A minibinder against Fusarium Mediator subunit 21

The target was subunit 21 of the Mediator of RNA polymerase II transcription, from Fusarium: MAPFMDLYNQILSLLIQLRRSIKETKRTYPGAFNRNPDDRSGTIIPTPTEMAALVEHMLQVGPLVDALVIIATEDWDRRLAQDHRRQFLLLQEEVLQMLQDLKKLESTNQGNDGPSAGTVD

The starting binder had 66 residues: MKLEDMTLEEIKALPFAEFEREFAKFLEENGIELDKEAVEYIAGMEGVKDAHRALAYSLVVEKKAQ

Computed backbone of the complex, before any changes:
Amino acid sequence: MAPFMDLYNQILSLLIQLRRSIKETKRTYPGAFNRNPDDRSGTIIPTPTEMAALVEHMLQVGPLVDALVIIATEDWDRRLAQDHRRQFLLLQEEVLQMLQDLKKLESTNQGNDGPSAGTVD
Amino acid sequence: MKLEDMTLEEIKALPFAEFEREFAKFLEENGIELDKEAVEYIAGMEGVKDAHRALAYSLVVEKKAQ
């Protein structure tokens, strides 16, 4: 099988797995990632290990997609590579949004501490 | 002409309706069932038709290597 198609198929498998992991995480922790505002106190969130694995998966795929785009020399190959790149960027944005959602929950759960750090005038 | 007898360039050039018929025949004749998640993922691409041709080619190559 040609080198382009080998890498294309590898990335396809990784993107499908990443997409599956994102969906399952959101299904398992709907209070953390659901946009509907309900009572969020006591929200169950993914473990640090679960989130680290998701981020590591995303970081594994990015360089492979970049490499695929670089080796795409014909128009057909370039269109296929751009589809993978487009899909990866969408999945990356979902992961980054999930991290942002978790960051907001941490700020809310830390309570109302008020500004108490020393101010330099 | 059977899909497994075509080159990649012939598969790319086949009118899509004819490609679909030949791909379906290839899958049935070889007892191949596509991964539902892969099909669903490909359906979300802008180049859905190109991705299906790429998938078909990959399966033909794998079959011939056996």

The site was mostly helical. One stretch of the target offered the hydrophobic M5, Y8, L12, L15 and I16, followed by the basic R19 and R20. A second offered W76 and L80 among the polar E74, R79, D83, H84, R86 and Q87. Binder helix 1 lay by target W76, helix 3 crossed from target L12 to R20, the following loop met target D83, and helix 4 touched both stretches.

All structures and binding effects here were model predictions, and experiments might show something different. Each step made swaps in the working design, the best variant so far, and was judged against it.

Our model estimated that the first swaps, E37->D and A51->V, diminished binding. The shorter D37 kept the salt bridge to target R20 and added one to K23, while V51, like the alanine, only grazed the target. Binder M45 also gained packing against target Q87, so the contacts did not explain the decline.

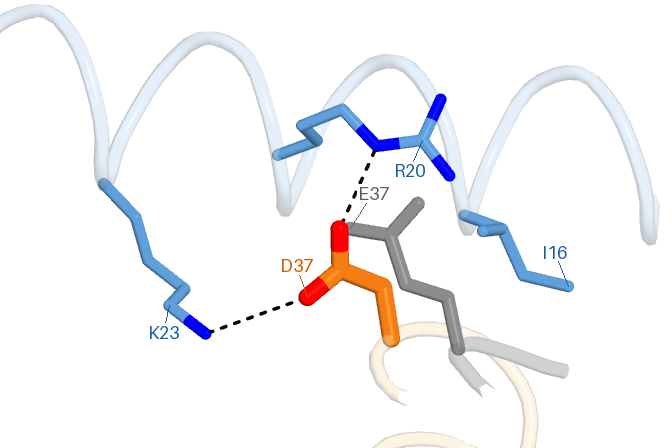
E37->D beside target I16, R20 and K23, with the old side chain in gray, the new one in orange and target residues in blue. Each close-up shows one of several predicted models, with close polar atoms joined by dashes; the text follows the consensus of the predictions, so the two can differ.

Scoring E9->Q with M45->R suggested much poorer binding. Q9 removed a negative charge near target E74, and R45 lay against target Q87 as well as D83. However, binder G47 lost its backbone hydrogen bond to target D83. The arginine may have disturbed the loop, although its effect was not tested alone.

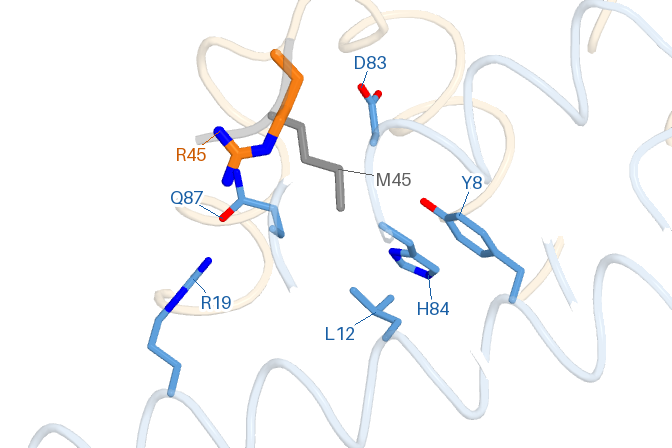
M45->R among target Y8, L12, R19, D83, H84 and Q87.

E37->F, E40->Y and A54->Q, applied together, yielded a far looser predicted binder, with no reliable placement on the target. The two glutamates had paired with target R20 and R19, and A54 had rested on target Y8 and L80. Aromatic rings cannot form those salt bridges, and glutamine may have been too large or polar for the alanine's seat.

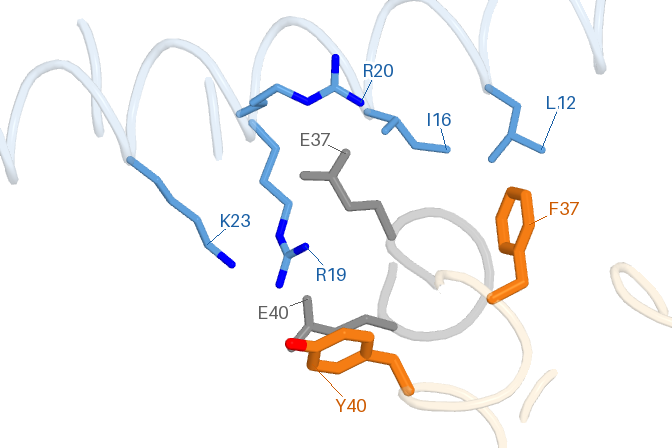
E37->F and E40->Y, laid onto the earlier pose, near target I16, R19 and R20.

With A38->L, Y41->I and M45->A, the binder was predicted to hold the target more firmly. Where A38 had scarcely reached target I16, leucine packed against both L12 and I16. I41 kept the tyrosine's contacts with target L12, L15, I16 and Q87 and added R19, while A45 still touched target D83. Fuller coverage of the hydrophobic patch was a plausible cause. All three swaps entered the working design.

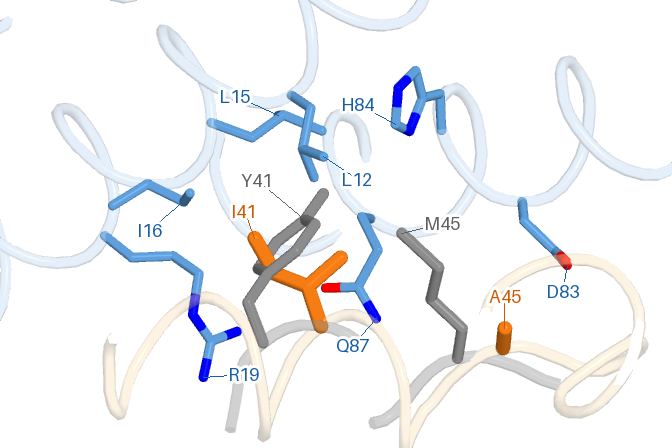
Y41->I and M45->A with target L12, L15, I16, R19, D83 and Q87.

The model estimated that E40->P and D50->Y sharply diminished binding, and it could not place the variant with confidence. E40 had bridged to target R19 and K23. D50 had packed against and hydrogen-bonded to target W76 while pairing with R79. Both charges were now gone, and proline, which lacks a backbone amide hydrogen, may also have distorted helix 3.

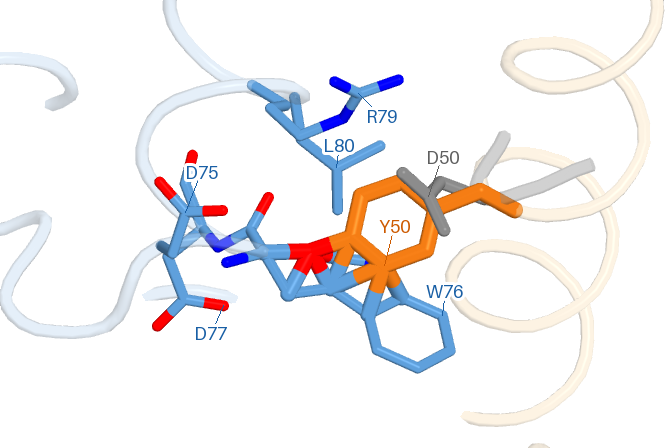
D50->Y beside target W76, R79 and L80.

Scoring L38->I, A45->Y and A54->I pointed to much poorer binding. The old residues had touched target L12 and I16 from position 38, D83 from 45, and Y8, W76 and L80 from 54. No dependable complex emerged to show new contacts, but enlarging two alanines already against the target could have crowded the interface.

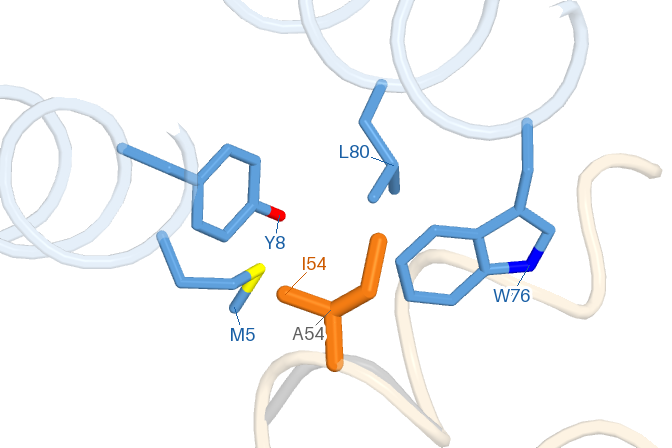
A54->I, overlaid on the earlier pose, among target M5, Y8, W76 and L80.

D50->W and S58->Y, applied to the working design, gave a much looser binder in the model, and its position was uncertain. D50 had engaged target W76 and R79, and S58 had hydrogen-bonded to target N9. Large rings were probably poor substitutes for one or both of these short polar side chains on helix 4.

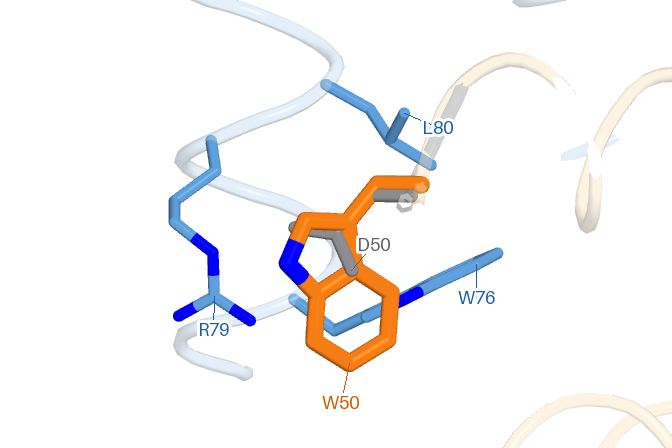
D50->W, laid onto the earlier pose, with target W76, R79 and L80.

With E37->M, A54->W and S58->H, the binder was expected to hold the target far less firmly. Methionine could not keep the salt bridges that E37 then made to target R19 and K23, and histidine replaced the partner of target N9. Tryptophan was presumably too big for the space by target Y8, W76 and L80, though there was no trustworthy pose to confirm it.

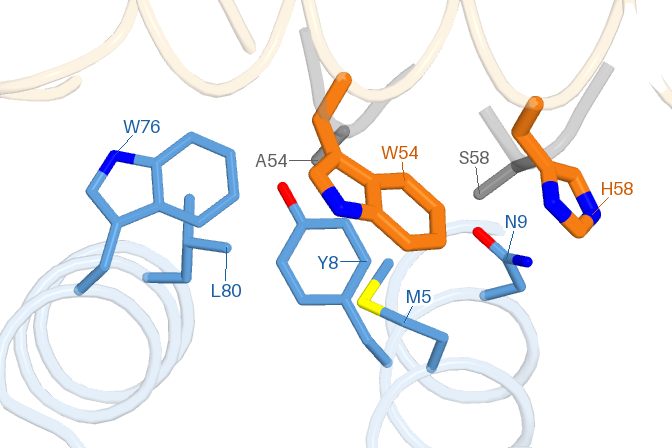
A54->W and S58->H near target M5, Y8, N9, W76 and L80.

Our model estimated that I41->R and A51->I greatly reduced binding, leaving the bound arrangement unresolved. I41 had covered the hydrophobic patch beside target R19, so arginine there may have met charge repulsion. A51 had only brushed target Y8 and L80, but light contact need not mean room for a branched side chain.

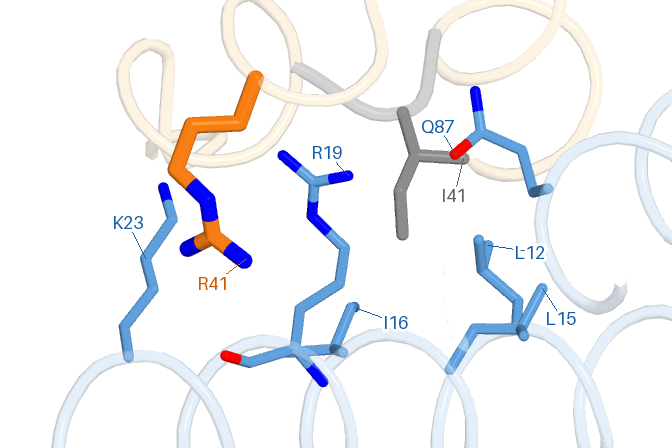
I41->R, superposed on the earlier pose, with target L12, L15, I16 and R19.

Scoring D50->A with A54->S suggested far poorer binding and gave no settled pose. Here little bulk was added at either position. Alanine could not reproduce the polar bonds of D50 to target W76 and R79, and serine brought a hydroxyl to the largely nonpolar seat of A54. Either change could have been costly.

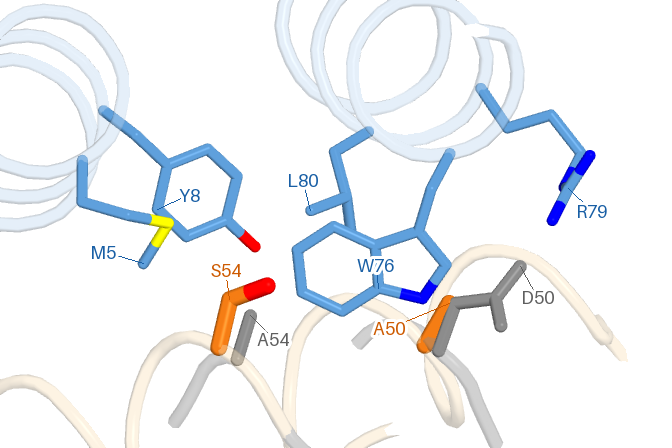
A54->S and D50->A, laid onto the earlier pose, by target Y8, W76, R79 and L80.

D50->A and A51->M together yielded a much looser predicted binder, again without a reliable structure. The aspartate's links to target W76 and R79 were removed, and a long side chain replaced the alanine near target Y8 and L80. Every variant lacking D50 had fared very poorly, which suggested an anchoring role, though each carried another swap too.

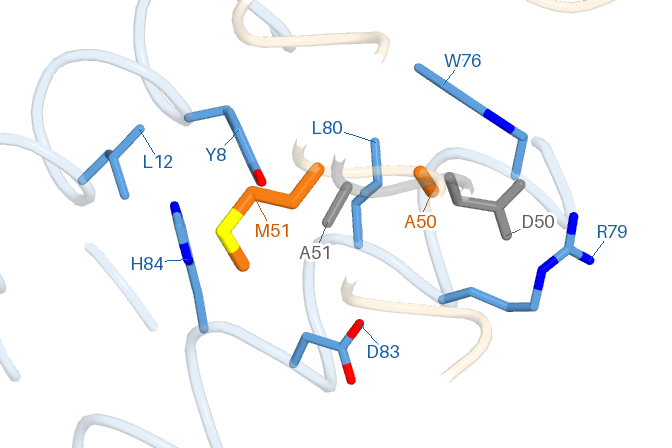
A51->M and D50->A, overlaid on the earlier pose, with target Y8, W76, R79 and L80.

With K36->E and A45->M, the modelled binder held the target more firmly. The restored methionine reached target Q87 as well as D83. The backbone of binder G44 gained a hydrogen bond to target Q87 and binder V61 met target M1, although I41 lost target L12. Position 36 made no lasting contact in either form, but an acid there might have suited the target's basic stretch from a distance. Both swaps were kept.

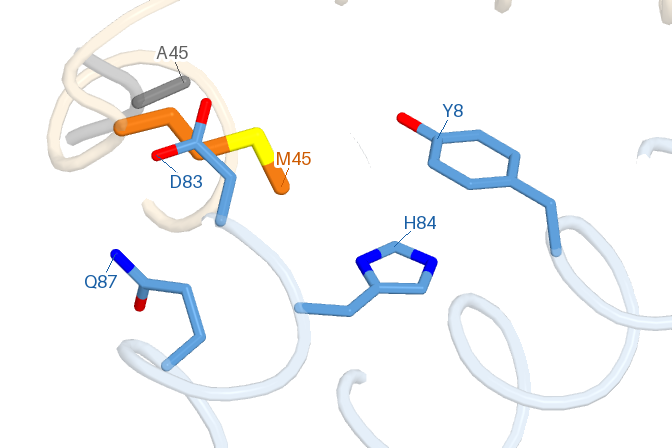
A45->M beside target Y8, D83, H84 and Q87.

The model estimated that L8->P and E9->D diminished binding. Binder L8 had lain against target W76, and proline did not maintain that contact. D9 no longer sat close to the like charge of target E74, but any relief was apparently outweighed by lost packing or by strain in helix 1.

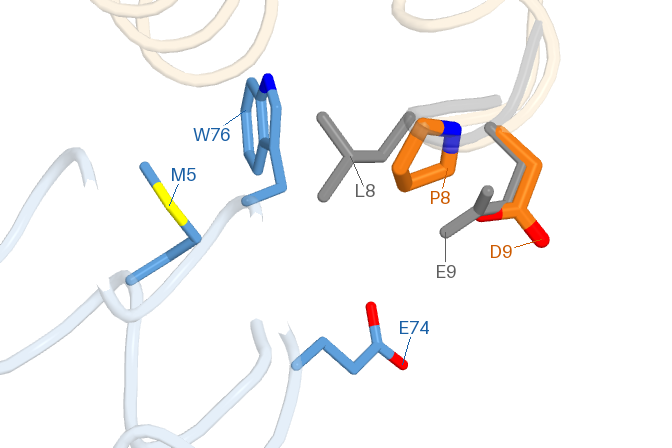
L8->P and E9->D near target M5, E74 and W76.

Scoring I41->Y with S58->F suggested poorer binding. Y41 gave up target R19 but gained L12 and a hydrogen bond to H84, whereas F58 merely leaned on target N9, to which serine had hydrogen-bonded. Binder L8 gained target M5, while M45 lost target Q87 and A54 lost target W76. The larger rings may have traded away better contacts than they made.

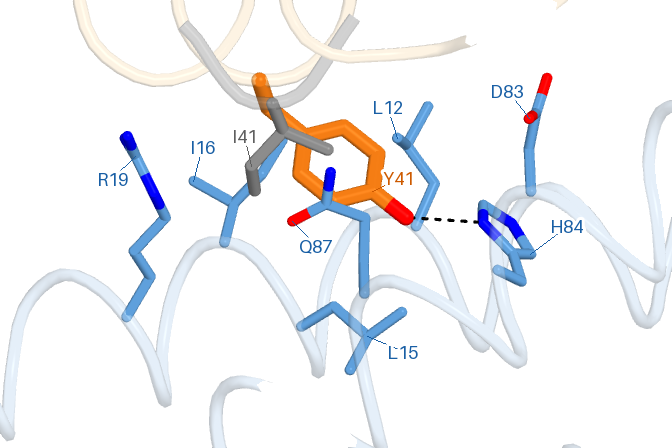
I41->Y among target L12, L15, I16, R19, H84 and Q87.

I41->E and G47->Y, applied to the working design, yielded a tighter predicted binder. E41 let go of target L15 and Q87, but packed against L12 and I16 and formed a salt bridge with R19. Glutamate, with a nonpolar stem and a charged tip, seemed suited to this edge of the hydrophobic patch. Y47 kept the backbone hydrogen bond to target D83 and added packing against R79 and D83. Binder E37 turned from target R19 and K23 to R20, which lost its bridge to binder D35. Both swaps were carried forward, their separate shares unknown.

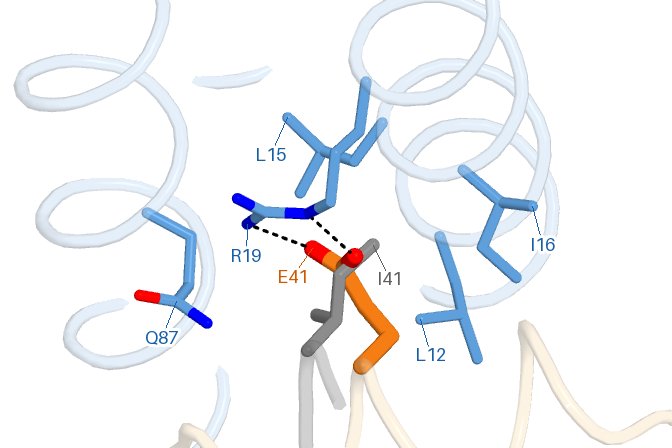
I41->E with target L12, L15, I16, R19 and Q87.

With E37->Y and V61->I, the binder was predicted to hold the target less firmly. E37 had touched target I16 and paired with R20, while tyrosine only rested against R20. I61 lost the valine's contact with target M1, and binder E41 came away from target L12. Any of these losses could have contributed.

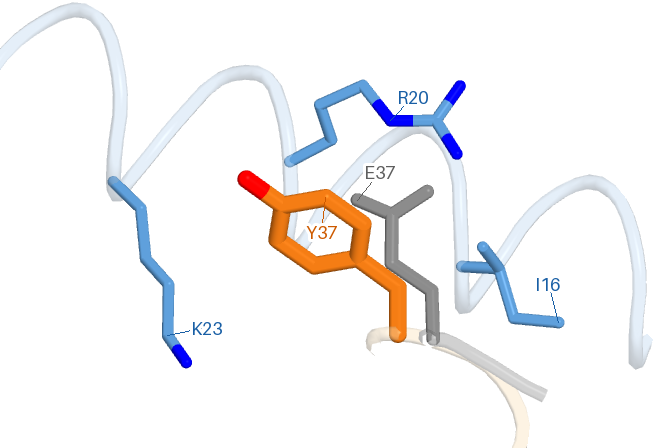
E37->Y beside target I16, R20 and K23.

Our model estimated that E37->D, M45->Q and V61->L weakened binding. D37 kept the bridge to target R20 but missed I16, Q45 still touched target D83, and L61 lost target M1. Binder D35 and G44 regained their bonds to target R20 and Q87, respectively. These gains apparently fell short, as E41 also lost target L12 and binder E46 approached the like charge of target D83.

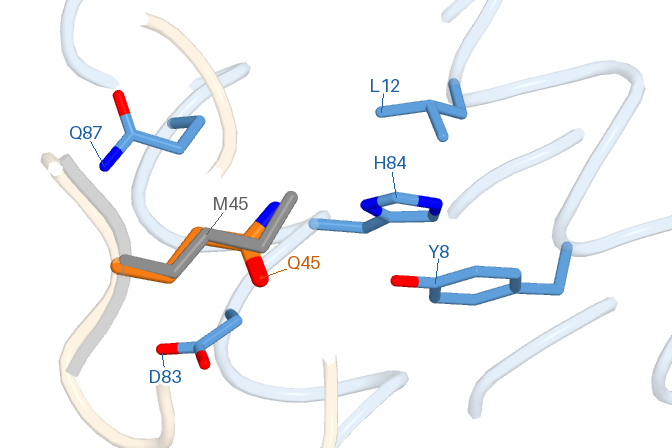
M45->Q among target Y8, L12, D83, H84 and Q87.

Scoring E9->F with E37->K suggested much poorer binding, and the binder shifted on the site. Neither new residue kept in touch with the target. F9 removed the acid near target E74, while K37 reversed the charge that had paired with target R20. Repulsion from the target's basic stretch was a likely contributor.

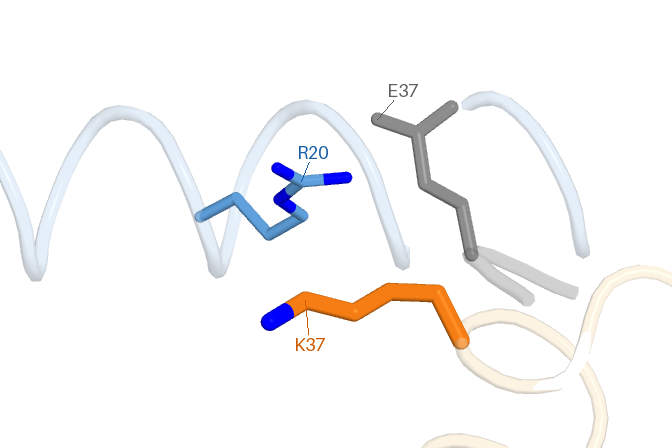
E37->K and target R20, with the old binder laid onto the new pose.

K12->M, E41->R and Y47->Q yielded a far looser predicted binder that could not be confidently positioned. Binder K12 had paired with target E74 and lain on W76, E41 had paired with target R19, and Y47 had covered target R79 and D83. The swaps removed the binder's side of both charge pairs and the aromatic ring, and R41 may again have been repelled by target R19.

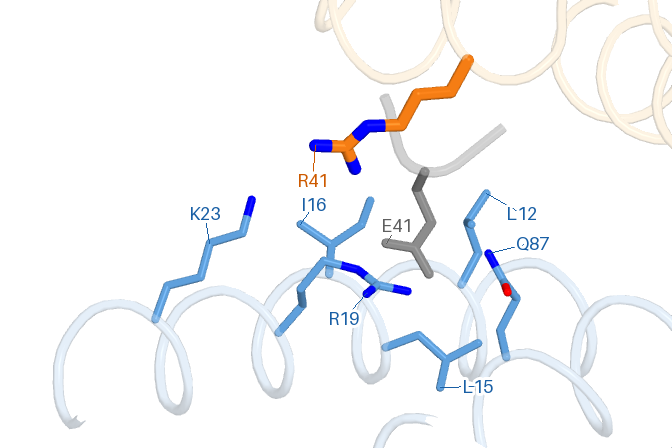
E41->R, laid onto the earlier pose, near target L12, I16, R19 and K23.

The best design overall was the one formed by I41->E and G47->Y: MKLEDMTLEEIKALPFAEFEREFAKFLEENGIELDEELVEEIAGMEYVKDAHRALAYSLVVEKKAQ

It differed from the start by K36->E, A38->L, Y41->E and G47->Y, position 45 having returned to methionine. Its predicted binding was far better than that of the starting binder, and its interface was modelled with confidence.

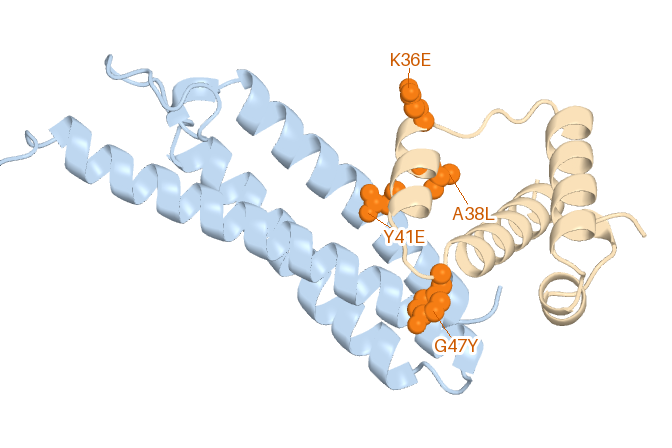
The final complex, with the target in pale blue, the binder in pale orange and side chains that differ from the start as orange spheres.

Because every step combined swaps, the preferences of single positions remained inferences. On binder helix 3, the predictions favored leucine at 38 against target L12 and I16, flanked by glutamates at 37 and 41 that shared this patch and paired with target R20 and R19. In the loop they favored methionine at 45 and tyrosine at 47, with backbone hydrogen bonds from residues 46 and 47 to target D83.

On helix 4 they favored mostly compact side chains: aspartate at 50 for target W76 and R79, alanine at 54 against target M5, Y8, W76 and L80, serine at 58 for target N9, and valine at 61 for target M1. Binder Y57 added packing on target M5. From helix 1, L8 and K12 covered target W76, and the lysine also paired with target E74. The predictions went against variants with a positive charge at 37 or 41, proline at 8 or 40, extra bulk at 51, 54 or 58, or any tested replacement of D50.